# Fitting a helical minibinder to NusB

How can a small protein grip a surface where oily and charged groups sit side by side? Nonpolar side chains benefit from leaving water, while polar ones need new partners when they do. This site on Corynebacterium NusB, a transcription antitermination protein, poses that problem with its mix of aromatic rings, prolines, acids and arginines.

Target sequence: MPDHKRHGARYRARRRAVDILFEAETRDIDPVAIVEDRVELARNPNNAVAPVAQYTRDIISGAAERLDDLDDQIERFLDRDWELYRLPAVDRQILRVATWEILFNDEVDAAIAIANALEMATEYSGNQAPPYIHAMLDGIVQANSPDAPGDAVEESDQS

Starting binder, 78 residues: NNEIIELLKKLIKEIKEEIKELIELIKKTPTKKEKRKLEDIIIYLENLKHYLRILKEYLKEKGRAEKKKKKKKKKKKR

A model of the two together, with the target as the first chain:
């Protein structure tokens, strides 16, 4: 049981990205600017700032570049009584990170993106968030899969 | 900053308990309008809880960096 709670570097990088996106939204600041400041501060070990993993930087740059696309996909699968900005803010950032991985990171299987999102939701939000986050991410995967009418797979997957 | 970290832990715990109580209250709430109000309160508390968690982790990291700096100064003095 305790060994299953240890997380690898890529999970911690995802979690750090969620926290940066949360901070950026809460403070109304560009998340890319937060990353740049933390990278510079981490150069001096006397500062109280952990180094920023490259994967965290990739996620933040990618999510910031594609934010409207991510939010559009997430909004497609919200219950009619909900709005994107009504969700708990941390759940919104988990959805953004996972959706970016599903749609725009060819090196991550959708199943892996979903598994990490659910683990973060459990860690951060407890029992209520994982079921709806799972359902929404499944919807995003299905709507953008090769089984959907339309596009070839070569644009999103290189097995 | 140990005292502040312990206060944050206590506040986070209290918020978690309040959220649990509100979730149970929603189960007993008959109208959609009242449910929605309780949901909005829970969402506010979830956001506050996560903000406090981030602040707590920042203070822990700062404390470790300061202890490292003090140990280096002690080694040079001795």

All structures and outcomes here are computed, and every statement about binding rests on a prediction of the interface, not a measurement. Each variant is compared with the working design, the best so far. Substitutions are always in the binder, and target residues are marked as NusB's.

## Variant 1

Q: What does Ile23→Gln/Asn47→Arg do to the starting design?

A: It is predicted to bind far more weakly. Originally Ile23, in the first helix, rests against NusB's Gln128, while Asn47, in the second, hydrogen-bonds to the backbone of NusB's Ala89. The variant has no reliable placement, so neither substitution can be singled out.

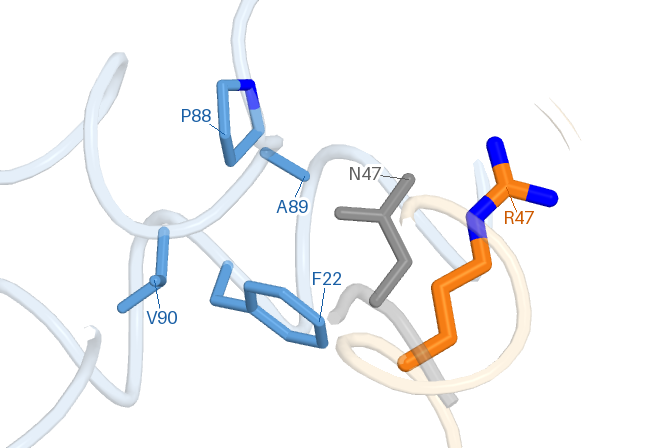
Asn47→Arg near NusB's Pro88 and Ala89, with the old side chain gray, the new one orange and target residues blue. Throughout, dashed lines are the polar contacts of just the one model drawn; only those that persist from model to model count as bonds in the text.

## Variant 2

Q: How does Ile23→His/Asn47→Lys compare?

A: It too ranks much worse, with no dependable binding arrangement. A long cation may be a poor replacement for a short amide that bonds to backbone, although Ile23 is also lost both times.

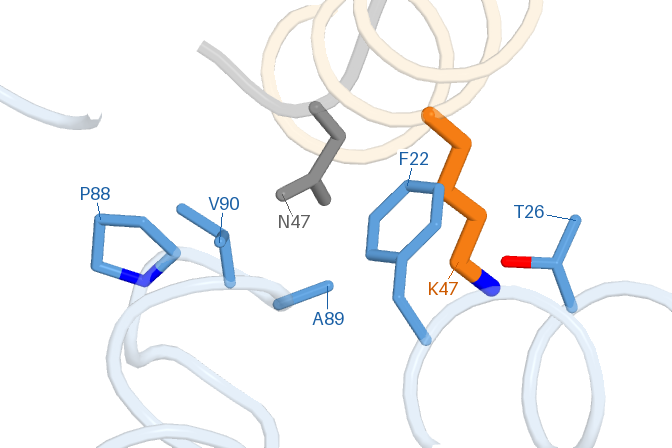
Asn47→Lys near NusB's Phe22, Pro88 and Ala89.

## Variant 3

Q: What follows from Ile43→Gln/His50→Val?

A: Expected affinity falls sharply, and the pose becomes uncertain. Ile43 normally lies against NusB's Trp82, Arg86 and Pro88. His50 hydrogen-bonds to NusB's Asp19 amid its Phe22, Val90 and Tyr124. Valine offers neither a ring nor a polar group, which may contribute.

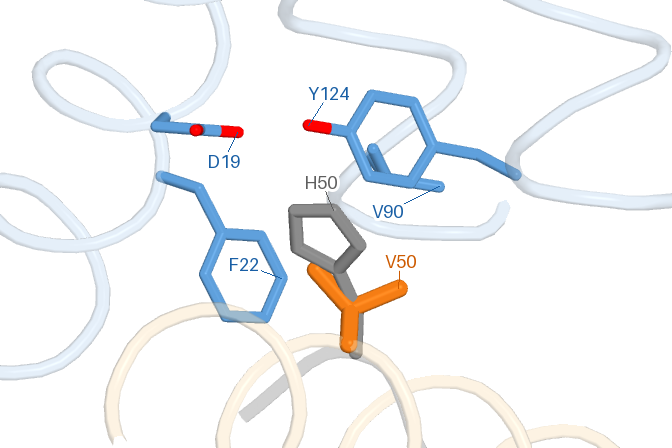
His50→Val among NusB's Asp19, Phe22, Val90 and Tyr124.

## Variant 4

Q: And Ile43→Thr/Lys68→Arg?

A: This pair comes out ahead in the prediction and becomes the working design. Threonine, branched like isoleucine but carrying a hydroxyl, trades packing for a hydrogen bond to the backbone of NusB's Arg86. Farther along the second helix, Arg68 grazes NusB's Asn47, where lysine had no lasting contact. Either could help.

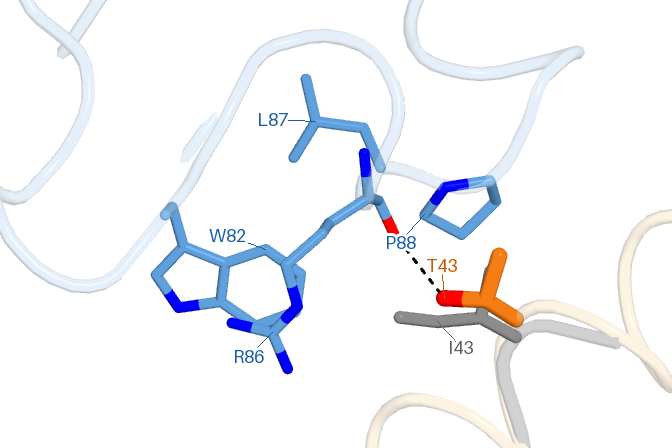
Ile43→Thr beside NusB's Trp82, Arg86 and Pro88.

## Variant 5

Q: What happens with Glu46→Ile/Ala65→Val?

A: It is expected to enhance affinity, and both substitutions carry forward. Ile46 keeps glutamate's contact with NusB's Pro88 and adds its Ser125. Val65 settles against NusB's Asn46 and Ala48, in a loop that alanine only brushed. The binder's Asn47 gains packing on NusB's Ala89. Added nonpolar contact plausibly outweighs the losses: backbone hydrogen bonds made by Arg36 and Thr43, and Tyr58's contact with NusB's Ala48.

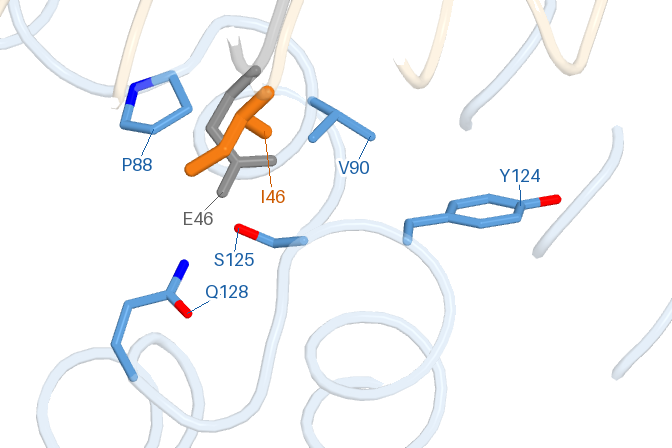
Glu46→Ile near NusB's Pro88 and Ser125.

## Variant 6

Q: Where does Glu39→Val/Arg68→Gln leave us?

A: Far behind in the prediction, without a trustworthy pose. In the working design, Glu39 lies against NusB's Trp82 and forms a salt bridge with its Arg86, while Arg68 now hydrogen-bonds to the backbone of NusB's Pro45. Valine cannot pair with a charge, and glutamine has less reach than arginine.

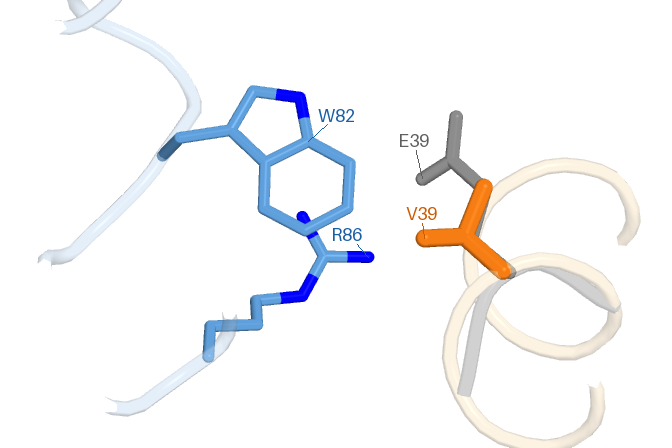
Glu39→Val by NusB's Trp82 and Arg86, with the variant laid onto the earlier design's pose.

## Variant 7

Q: Does Lys32→Arg/Arg53→Tyr make a difference?

A: Predicted affinity is about the same, so it is not adopted. Arg32 preserves the salt bridge to NusB's Asp81. Tyr53 still meets NusB's Tyr124, but gives up both an attraction to its Glu123 and a repulsion from its Arg15. Those effects may cancel.

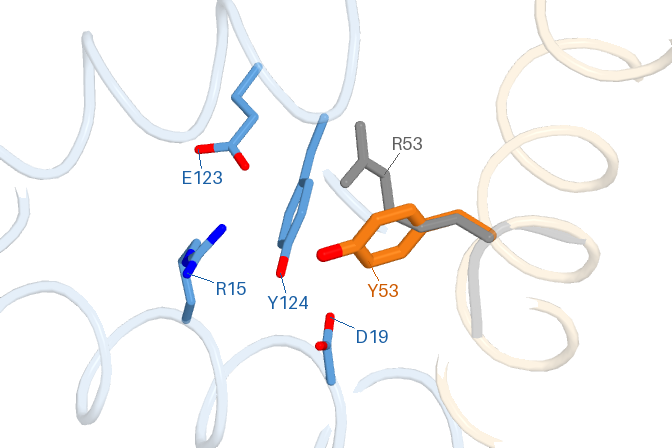
Arg53→Tyr near NusB's Arg15, Glu123 and Tyr124.

## Variant 8

Q: What about His50→Phe/Ile54→Leu?

A: It ranks level with the working design, which stays. Phe50 loses the hydrogen bond to NusB's Asp19 but touches all four of histidine's neighbours. Leu54 retains NusB's Asp19 and Phe22, though not its Glu23. Arg36 also regains a bond to the backbone of NusB's Asp81. Histidine's hydrogen bond thus appears dispensable, at least with another ring in its place.

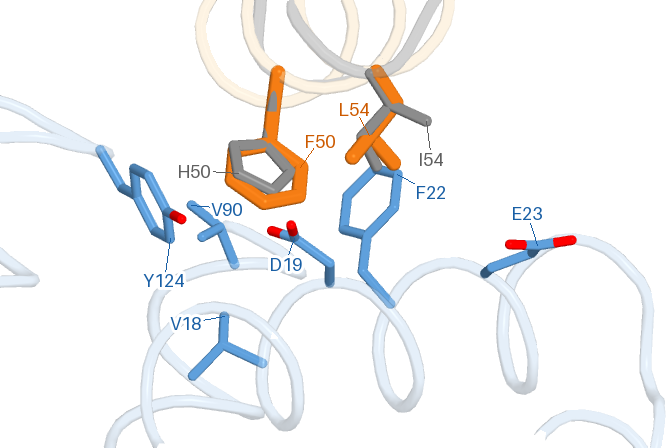
His50→Phe/Ile54→Leu against NusB's Asp19, Phe22, Val90 and Tyr124.

## Variant 9

Q: How does Arg36→Lys/Thr43→Glu fare?

A: It is expected to reduce affinity greatly, and no convincing pose emerges. Arg36 ordinarily touches NusB's Arg86 despite their like charges, and Thr43 sits on NusB's Pro88. Pressing a carboxylate against proline could be costly, but the lysine may share responsibility.

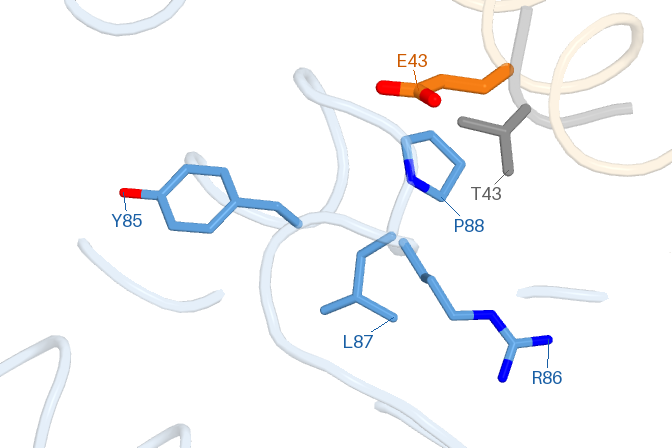
Thr43→Glu beside NusB's Arg86 and Pro88.

## Variant 10

Q: Suppose we make His50→Ile/Tyr51→Leu?

A: The variant ranks far worse. Ile50 keeps NusB's Phe22, Val90 and Tyr124 but loses its Asp19, and Leu51, like tyrosine, touches NusB's Phe22. Nearby, Ile46 leaves NusB's Ser125, and the binder's Asn47 stops packing on NusB's Ala89. Replacing two flat rings with branched chains may disturb the surrounding fit.

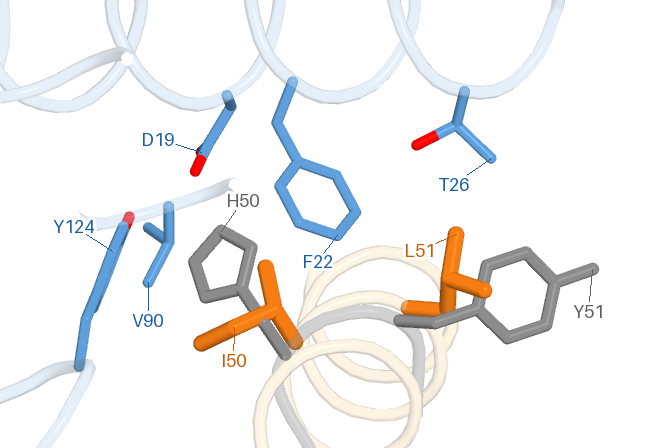
His50→Ile/Tyr51→Leu near NusB's Asp19, Phe22 and Tyr124.

## Variant 11

Q: What is the effect of Tyr51→Val/Ile54→Tyr?

A: Much weaker binding is predicted. The binder shifts pose, and both positions leave NusB's Phe22. Tyr54 now rests on NusB's Ala48, Val49 and Ala50, while Val51 only skims that loop. Moving the ring one helical turn seems not to preserve the fit.

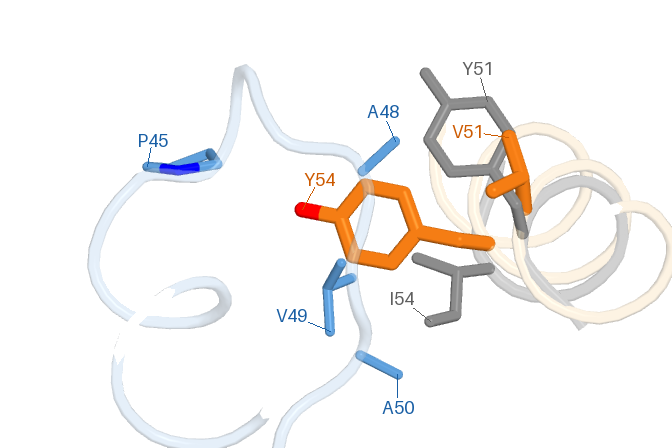
Tyr51→Val/Ile54→Tyr near NusB's Ala48, Val49 and Ala50, with the old binder laid onto the new pose.

## Variant 12

Q: What would you expect of Thr43→Ile/Asn47→Asp?

A: It comes out well behind in the prediction. In an altered pose, Ile43 moves from NusB's Pro88 to its Phe22, Glu23, Thr26 and Arg27, and Asp47 faces the like charge of that Glu23. The starting design accommodates Ile43, so suspicion falls on aspartate, whose charged side chain cannot donate a hydrogen bond to backbone.

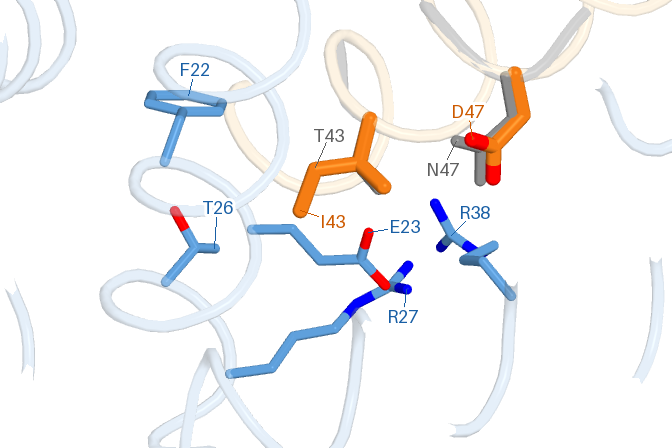
Thr43→Ile/Asn47→Asp near NusB's Phe22, Glu23 and Arg27, with the old binder laid onto the new pose.

## Variant 13

Q: How does Glu39→Arg/Asn47→Gln rank?

A: It ranks worse. Gln47 keeps the backbone bond to NusB's Ala89 and also reaches its Phe22. Arg39 still touches NusB's Trp82 but forfeits the salt bridge to its Arg86, the likelier cost. Glu57 also ends up near a like charge, NusB's Asp19.

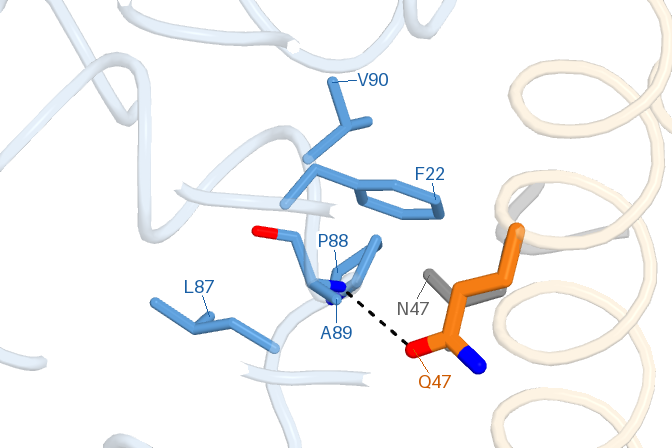
Asn47→Gln near NusB's Phe22 and Ala89.

## Variant 14

Q: What comes of Arg36→His/Lys69→Tyr?

A: Expected affinity hardly moves, and the working design stands. His36 replaces repulsion from NusB's Arg86 with hydrogen bonds, while Tyr69 touches NusB's Asn46 as lysine did. The contacts do not explain why no gain follows.

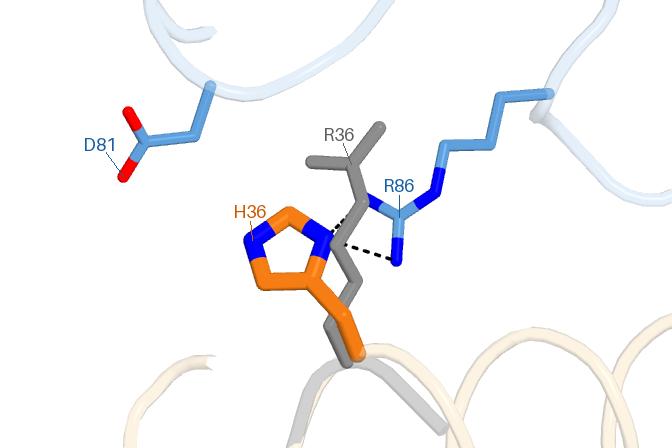
Arg36→His near NusB's Asp81 and Arg86.

## Variant 15

Q: Does Lys32→Asn/Lys62→Leu shift the prediction?

A: It ranks about equal and is set aside. Asn32 loses the salt bridge to NusB's Asp81, and Leu62 takes over lysine's contact with NusB's Ala48. That bridge may be worth little, unless the leucine compensates.

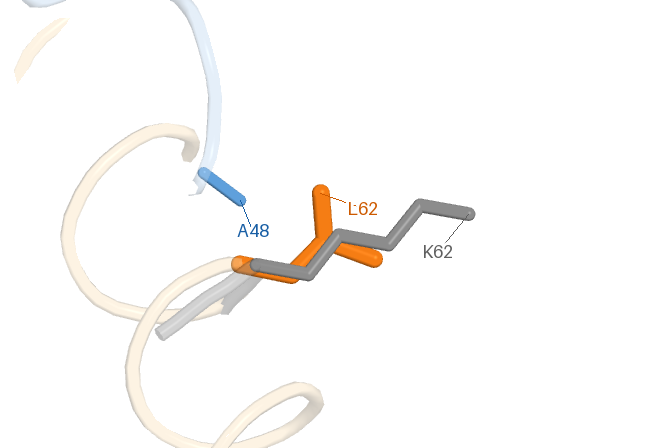
Lys32 aside, the view shows Lys62→Leu against NusB's Ala48.

## Variant 16

Q: What results from Glu39→Lys/Ile54→Val?

A: The pair is predicted to bind much more weakly. Lys39 keeps NusB's Trp82 but cannot bridge to its Arg86. The shorter Val54 loses NusB's Phe22 and Glu23, scarcely reaching its Asp19. Lys32's salt bridge and the packing of the binder's Asn47 also disappear, suggesting a broader loosening.

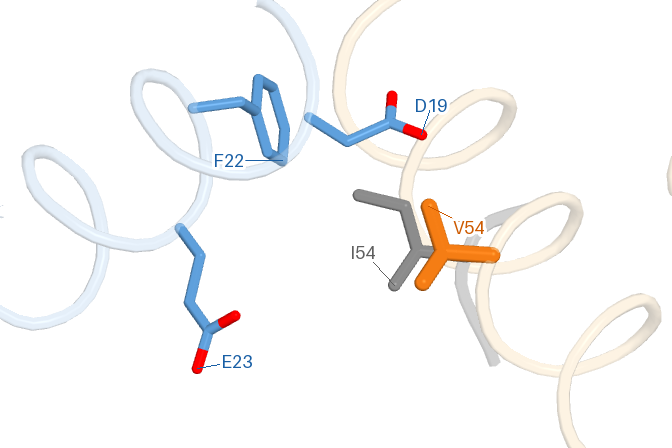
Ile54→Val near NusB's Asp19, Phe22 and Glu23.

## Variant 17

Q: How does Glu39→Phe/His50→Ile perform?

A: It is expected to reduce affinity substantially. Phe39 touches NusB's Trp82 without the salt bridge. Ile50 again loses NusB's Asp19, the binder's Asn47 again loses its packing, and Ile54 parts from NusB's Phe22. Both substitutions remain suspects.

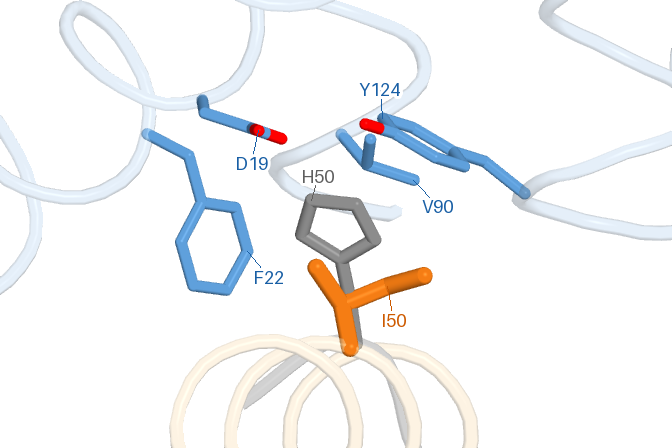
His50→Ile among NusB's Asp19, Phe22, Val90 and Tyr124.

## What this surface asks of a binder

The best design is variant 5, carrying Ile43→Thr/Glu46→Ile/Ala65→Val/Lys68→Arg. It ranks better than the start, and its interface is predicted with confidence.

Final sequence: NNEIIELLKKLIKEIKEEIKELIELIKKTPTKKEKRKLEDIITYLINLKHYLRILKEYLKEKGRVEKRKKKKKKKKKR

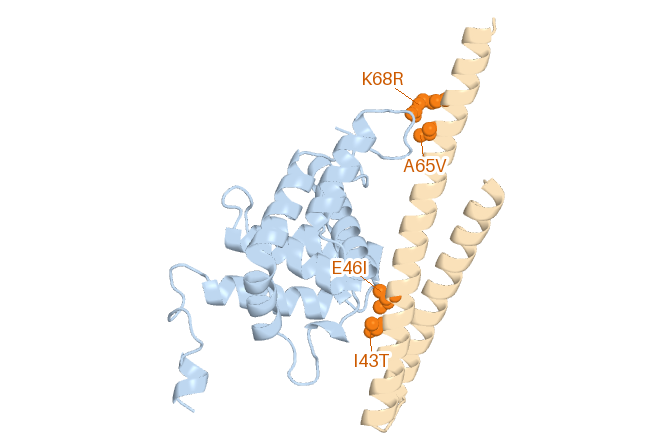
The whole final complex, with NusB pale blue, the binder pale orange and side chains that differ from the start as orange spheres.

The binder's second helix carries nearly all of the interface. Because substitutions come in pairs, the preference at any one position is an inference.

At the centre, the predictions favor a ring at 50, histidine or phenylalanine, with Tyr51 and isoleucine or leucine at 54 covering NusB's Phe22. They favor a neutral amide at 47 for the backbone of NusB's Ala89, with Thr43 and Ile46 against its Pro88. Toward one end, they favor Glu39, which joins Asp40 in pairing with NusB's Arg86. Toward the other, Val65 and Arg68 suit NusB's loop from Pro45 to Ala48. Positions 32, 53, 62 and 69 appear more permissive, and 36 accepts histidine.

The predictions argue against removing the acid at 39, placing a charge at 47, putting valine or isoleucine at 50, or replacing Tyr51 with an aliphatic chain. Glutamine or glutamate at 43 and valine or tyrosine at 54 also appear only in variants predicted to bind far more weakly.